# Editing an antibody Fv against molybdopterin synthase

The target is the molybdopterin synthase catalytic subunit from Pseudomonadota: MDVRVQEEPFDAAAEYAAFRAADGRGATVMFTGTVRGHGADADIAAMTLEHYPAMTGKVLEDIVAEARARWPLKAVRVIHRHGRLTPGEEIVLVLTAADHRHDAFAAAQFLMDWLKTKAPFWKREETASGPRWVGAKSSDDEAAARWEK

The starting antibody Fv is: VH: EVQLQESGPSLVKPSQTLSLTCSVTGDSVTAIWWSWIRKFPGNKLEYMGYISNKGSTYYHPSLKSRISITRDTSKNQYYLQLNSVTTEDTATYYCASINGYVWGAGTTVTVSS VL: DIVLTQSPATLSVTPGDSVSLSCRASQSVDKLLHWYQQKSHESPRLLIKYASTLMSGIPSRFSGSGSGTDFTLSINSVETEDFGMYFCQQIKTLPETFGGGTKLEIK

Folding the sequences together gives this model.
């Protein structure tokens, strides 16, 4: 299946190797996102990535289906984690394959822009002053909006 | 700390529209997804629906023709409308975060002539 | 809709007793089941998420187990503040559904 939602870590190198072996043609794009160790809040020790299980899989599948409708993709893989994550852990893996590099790149960017805004994930950061929820940023909304038509 | 408070009428006549407000404090109504849940006499709980952080909605199939969930981000509120109520809609209505972490105090609505 | 059946409907116990509350689903909900406590005149309080994960601030005498269709909430050495209603909720399939509740009361 094109989409997996899981608490456990994934092996990005193994996923890439399996993905490339299955398709062997054209351009492949790989993106991973990780928990940063520094940011606006330098005392981040861990975060909890909450999600809405009744809808998470459906939403991700719909986003992938839209990417396949817009670009002639040969293959797509999206793996997204939830639960407690510490700095350096990988959160998300996106793989796209197409005959032409422009299609593979555009689809990967589209997938990430819509995942960050449309998928029902919410972070709760554990800080020295206590846990807090972190909402979506306006820059993420702007990035996602460019794909609306 | 996130807090939720329901407000609205305690008595509604049959065939009228029930309108409730959930006021959200301590976080933005656009931060996560929000639900309406009701508890009937006899301790039966029913999940009514949600509104997402982007404004999209889900409604329980049995309510789909009568229910509307909306929001006003400038007031940090979200709303329940239930049209054409009957005595079967008598319940305590709760607003809640989608993850179940935070619930409002509840507001009891009686539908009676 | 997924039906959740809670048993027993009522448990009468003395403080210090250990109890188990059952929730059975009409089809598998994996581990996507929450447990709530509701005391008189209060709103529900989430105790355990995802069948077995104890919420922050909930006493360690509470625990949850199970997956698929059969779930258990256990309270080791009931305290007087534990009396009230307990509900399970499945969150795998919309519409989400709740069990009918178990009343925990003093003997």

The site joins a target loop carrying Tyr52, Pro53 and Met55 to strands carrying Glu50, Trp122 and Trp133. Much of this surface is aromatic or hydrophobic, with negative charges at Glu50 and at Asp141 on a helix.

Binder residues are marked VH or VL, and numbering is sequential along each chain. Each variant is built from and compared with the working design, the best one so far. All structures and outcomes here are computed predictions, not experimental measurements.

## VH I98L

VH I98L is expected to lower affinity sharply. In CDR-H3, VH Ile98 rests against target Tyr52 and Trp122, and with leucine the model cannot place the binder reliably. The two side chains are the same size, so the position of the branch probably matters.

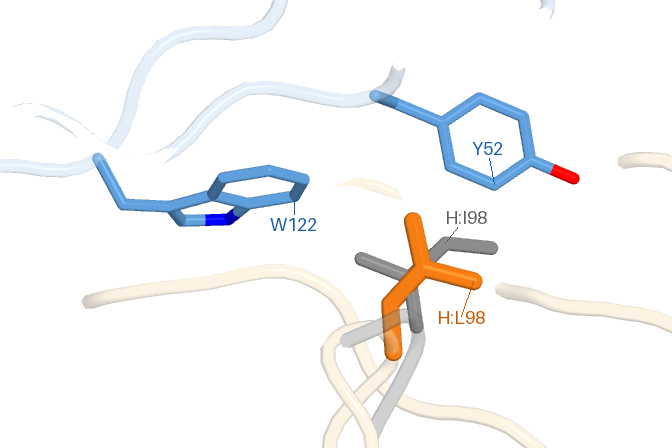
VH I98L beside target Tyr52 and Trp122, with the old side chain gray, the new one orange and target residues blue. These views use one predicted model apiece and draw its polar contacts as dashes; the description keeps to bonds found in a majority of the models.

## VH W33H

VH W33H is a large predicted loss for binding. VH Trp33 in CDR-H1 spans target Tyr52, Met55, Pro120 and Trp122. The histidine variant has no convincing bound structure, plausibly because a smaller, more polar ring cannot cover this hydrophobic patch.

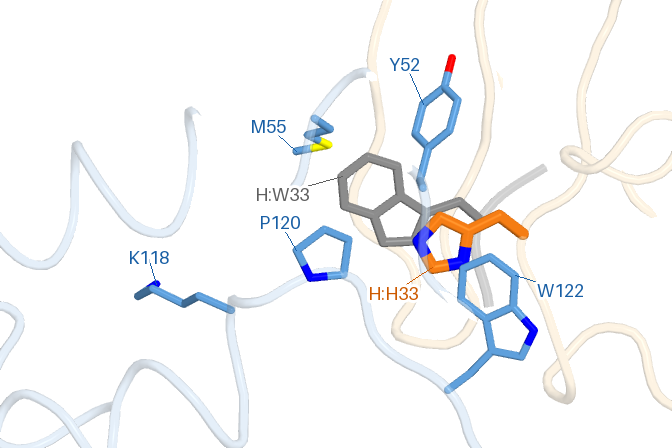
VH W33H with target Tyr52, Met55, Lys118, Pro120 and Trp122.

## VH I32L and VH Y50A

The computed outcome for VH I32L with VH Y50A is a loss. In CDR-H1, leucine keeps isoleucine's contacts with target Trp122 and Trp133, but in CDR-H2, alanine gives up tyrosine's contacts with target Tyr52 and Met55.

The VH Ala31 backbone hydrogen bond to target Trp122 and the VL Lys49 salt bridge to target Glu50 also disappear, while VH Asn99 gains a hydrogen bond to that glutamate and VL Leu94 reaches target Ala54. The missing ring is a likely cause, though the edits are not tested separately.

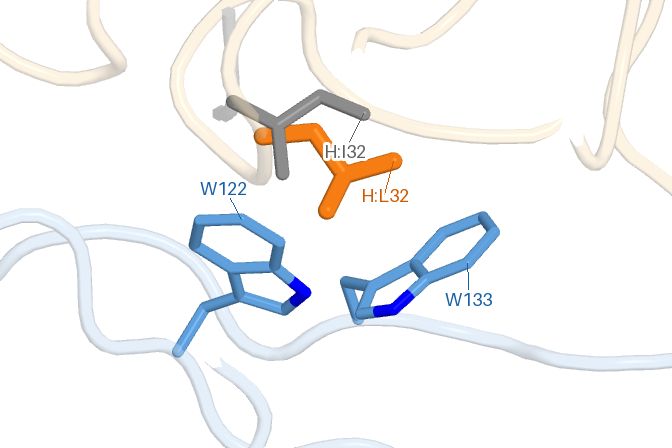
VH I32L with target Trp122 and Trp133.

## VL L94G

The predicted consequence of VL L94G is much weaker binding. VL Leu94 in CDR-L3 lies against target Met55, and with glycine no dependable complex emerges. Glycine removes the hydrophobic side chain and may also loosen the loop.

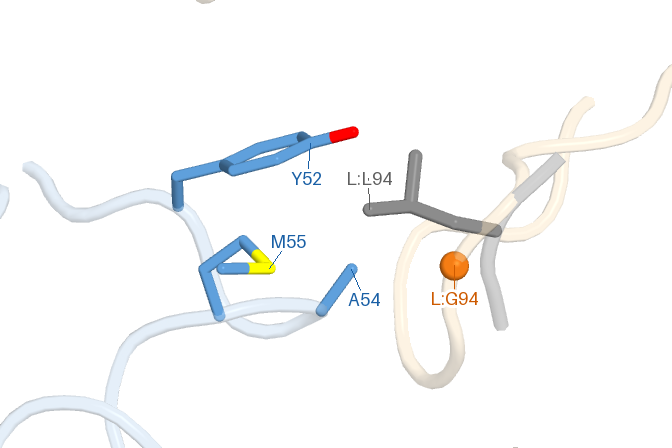
VL L94G with target Tyr52, Ala54 and Met55.

## VH I32M and VH Y101H

With VH I32M and VH Y101H, predicted affinity rises. VH Met32 keeps the contact with target Trp122 but loses Trp133. In CDR-H3, VH Tyr101 hydrogen-bonds to target Glu50 and touches Trp133, whereas histidine only grazes Glu50. These thinner contacts do not explain the gain, and this variant alone credits neither edit. Both enter the working design.

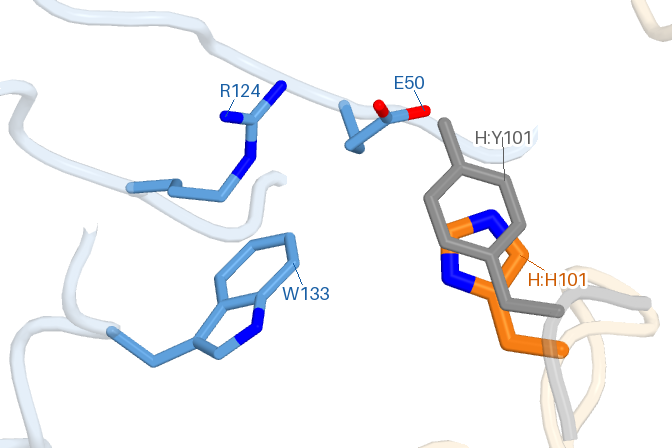
VH Y101H with target Glu50, Arg124 and Trp133.

## VH W33I

VH W33I is predicted to hinder binding severely. The tryptophan now touches target Val59 as well as Tyr52, Met55, Pro120 and Trp122, and isoleucine leaves the binder's placement uncertain. Hydrophobicity alone seems insufficient without the broad, flat indole ring.

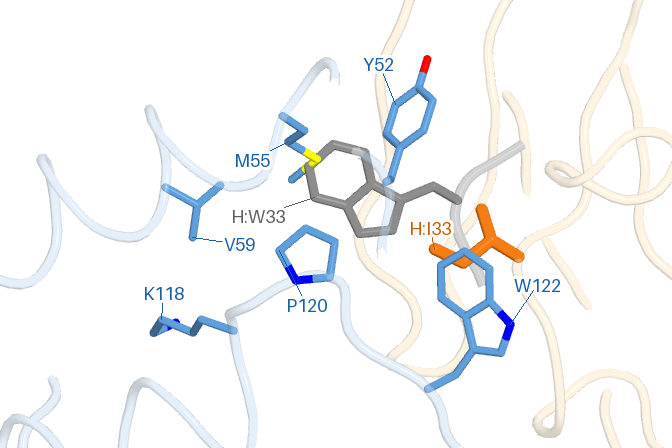
VH W33I with target Tyr52, Met55, Val59, Lys118, Pro120 and Trp122.

## VL K49N

VL K49N is expected to raise affinity. This framework position trades a salt bridge with target Glu50 for a hydrogen bond. VH His101 now also hydrogen-bonds to that glutamate and meets target Trp133, while VL Ser56 reaches target Pro131. The shorter side chain may let its neighbors settle closer, outweighing the lost charge pair. The edit is carried forward.

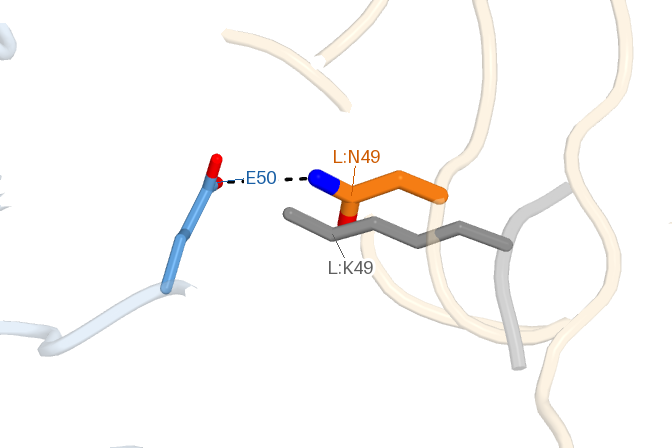
VL K49N with target Glu50.

## VH W33Y and VL L94D

Together, VH W33Y and VL L94D are a large loss for modelled binding. VH Trp33 covers the patch around target Met55, and VL Leu94 touches target Ala54 and Met55. The variant yields no reliable complex. The smaller ring, the charge beside a nonpolar surface, or both could be responsible.

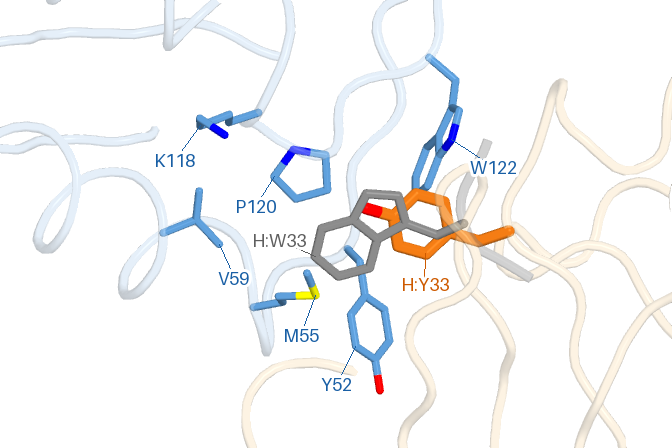
VH W33Y with target Tyr52, Met55, Val59, Lys118, Pro120 and Trp122.

## VH N53L

Against the working design, the predicted outcome for VH N53L is a heavy loss. VH Asn53 in CDR-H2 hydrogen-bonds to the backbone of target Thr117. A leucine side chain cannot make that bond, which may be why the variant finds no clear binding position.

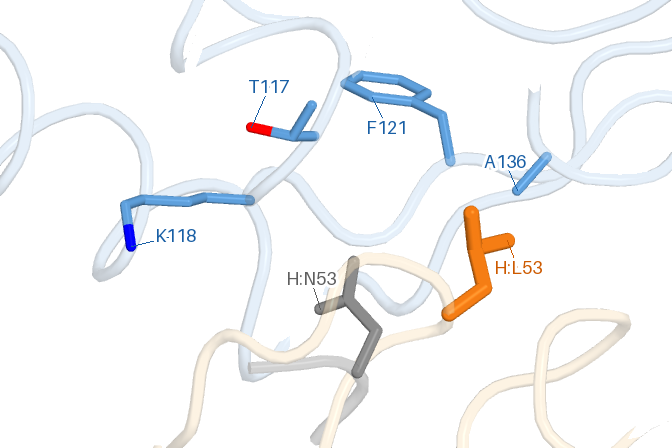
VH N53L with target Thr117, Lys118, Phe121 and Ala136.

## VL E96W

The computed consequence of VL E96W is greatly weakened binding. VL Glu96 in CDR-L3 lies against target Tyr52 and hydrogen-bonds to it. With tryptophan the complex becomes uncertain, probably because the bulky ring removes a hydrogen-bond acceptor and crowds the tyrosine.

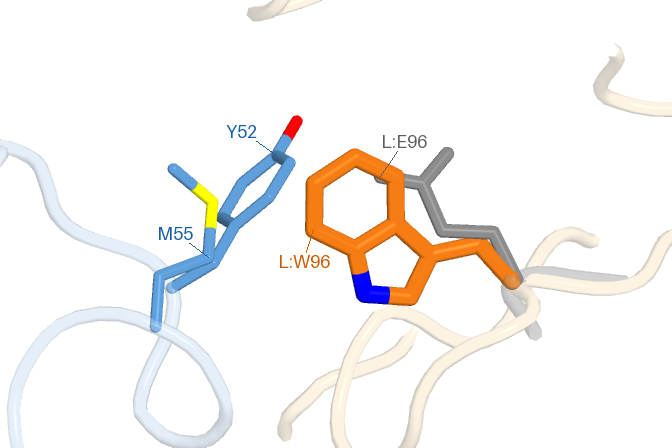
VL E96W with target Tyr52 and Met55.

## VH I98M and VL S56F

With VH I98M and VL S56F, predicted affinity falls steeply. VH Ile98 contacts target Tyr52 and Trp122, and VL Ser56 in CDR-L2 touches target Pro131. The variant has no trustworthy bound arrangement. This fits a need for isoleucine's shape, although the bulky phenylalanine could also be at fault.

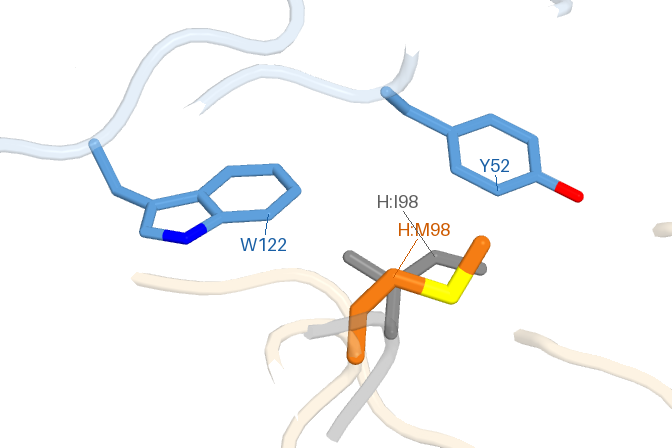
VH I98M with target Tyr52 and Trp122.

## VL T93V

VL T93V is predicted to be roughly binding-neutral. At this CDR-L3 position, threonine and the similarly shaped valine both just brush target Ala54. The VL Asn49 hydrogen bond to target Glu50 and the VL Ser56 contact with target Pro131 drop out at no evident cost. The working design keeps threonine.

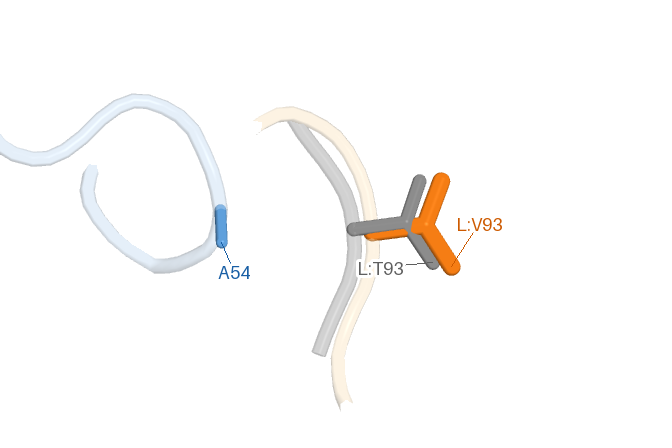
VL T93V with target Ala54.

## VH N99L

VH N99L is expected to raise affinity. In CDR-H3, asparagine hardly reaches target Glu50, whereas leucine nestles against Glu50, Trp122 and Trp133. Covering the target's tryptophans with a nonpolar side chain probably supplies the gain. The edit joins the working design.

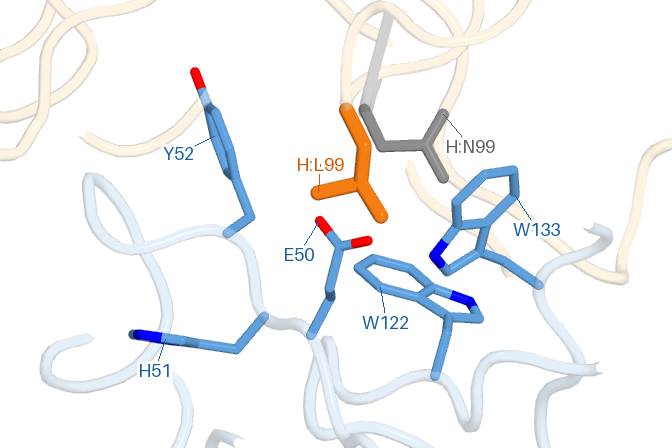
VH N99L with target Glu50, His51, Tyr52, Trp122 and Trp133.

## VH L99I

VH L99I is a predicted loss for binding. Isoleucine still meets target Glu50, Trp122 and Trp133, but VH His101 loses its hydrogen bond to the glutamate. Branching nearer the backbone may nudge the loop out of position.

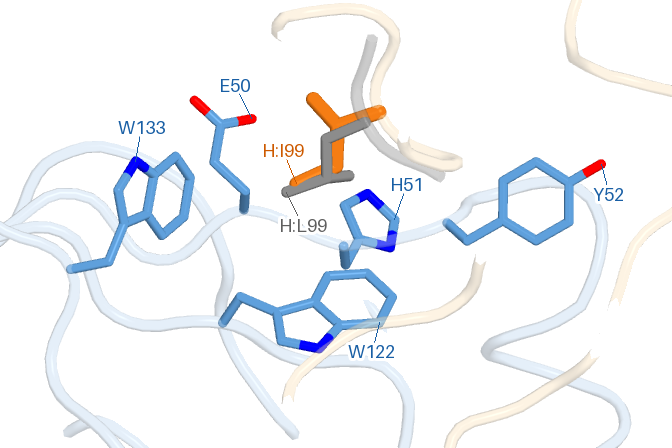
VH L99I with target Glu50, His51, Tyr52, Trp122 and Trp133.

## VH L99T and VH H101E

The modelled outcome for VH L99T with VH H101E is a large loss. Both original residues engage target Glu50 and Trp133, and without them no credible complex appears. Threonine offers less nonpolar surface, and glutamate may repel target Glu50, but their effects cannot be separated.

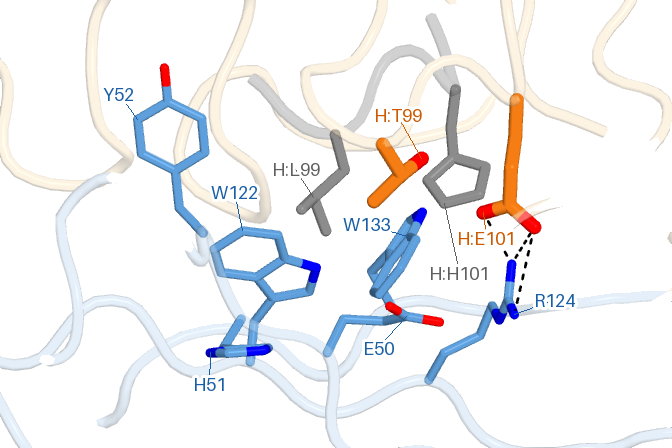
VH L99T and VH H101E with target Glu50, His51, Tyr52, Trp122, Arg124 and Trp133.

## VH M32I

The expected consequence of VH M32I, which restores the starting residue, is weakened binding. Isoleucine keeps target Trp122 and adds Trp133, which VH Val2 and VH Val102 now also touch. VH His101 reaches target Arg124, but VL Tyr50 loses its hydrogen bond to the backbone of target His51. The binder may shift into a poorer fit despite the added contacts. Methionine stays.

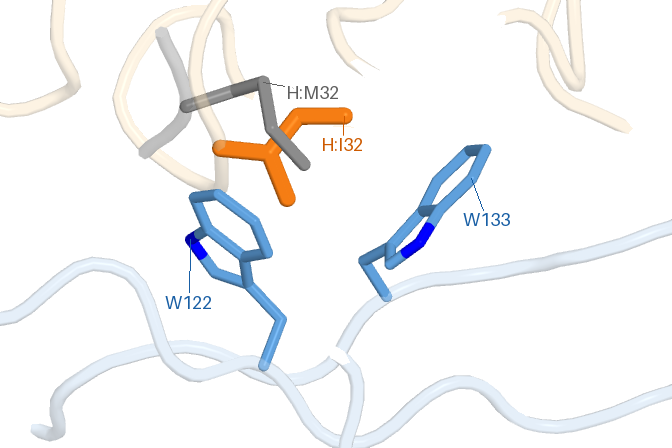
VH M32I with target Trp122 and Trp133.

## The final design

The best design carries VH I32M, VH N99L, VH Y101H and VL K49N, and is predicted to bind far better than the start, with a confidently modelled interface: VH: EVQLQESGPSLVKPSQTLSLTCSVTGDSVTAMWWSWIRKFPGNKLEYMGYISNKGSTYYHPSLKSRISITRDTSKNQYYLQLNSVTTEDTATYYCASILGHVWGAGTTVTVSS VL: DIVLTQSPATLSVTPGDSVSLSCRASQSVDKLLHWYQQKSHESPRLLINYASTLMSGIPSRFSGSGSGTDFTLSINSVETEDFGMYFCQQIKTLPETFGGGTKLEIK

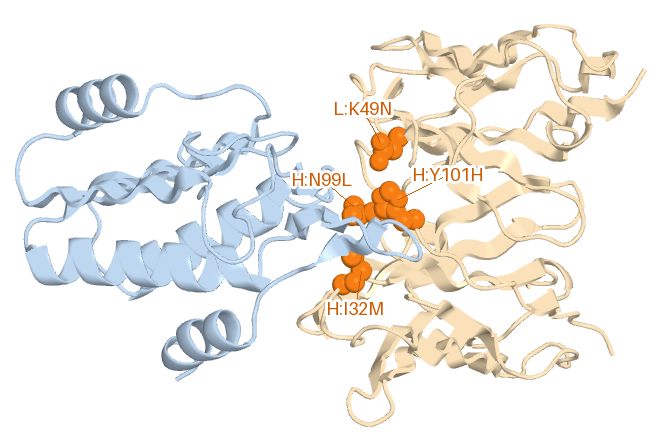
The final complex, with the target pale blue, the binder pale orange and side chains that differ from the start as orange spheres.

## What this target wants from a binder

The predictions favor closely fitted hydrophobic side chains over target Tyr52, Met55, Trp122 and Trp133: tryptophan at VH 33, isoleucine at VH 98, leucine at VH 99 and VL 94, methionine at VH 32, and probably tyrosine at VH 50.

Around these, they favor polar partners: VL Glu96 for target Tyr52, VH Asn53 for the backbone of target Thr117, and VL Asn49 for target Glu50. VH His101 also bonds to that glutamate, though its own contribution is never isolated.

They argue against shrinking VH Trp33 or VL Leu94, making VH Asn53 or VL Glu96 hydrophobic and, less certainly, placing acids at VL 94 or VH 101. Even exchanging leucine and isoleucine at VH 98 or VH 99 costs predicted affinity, so side-chain shape appears to matter alongside hydrophobicity.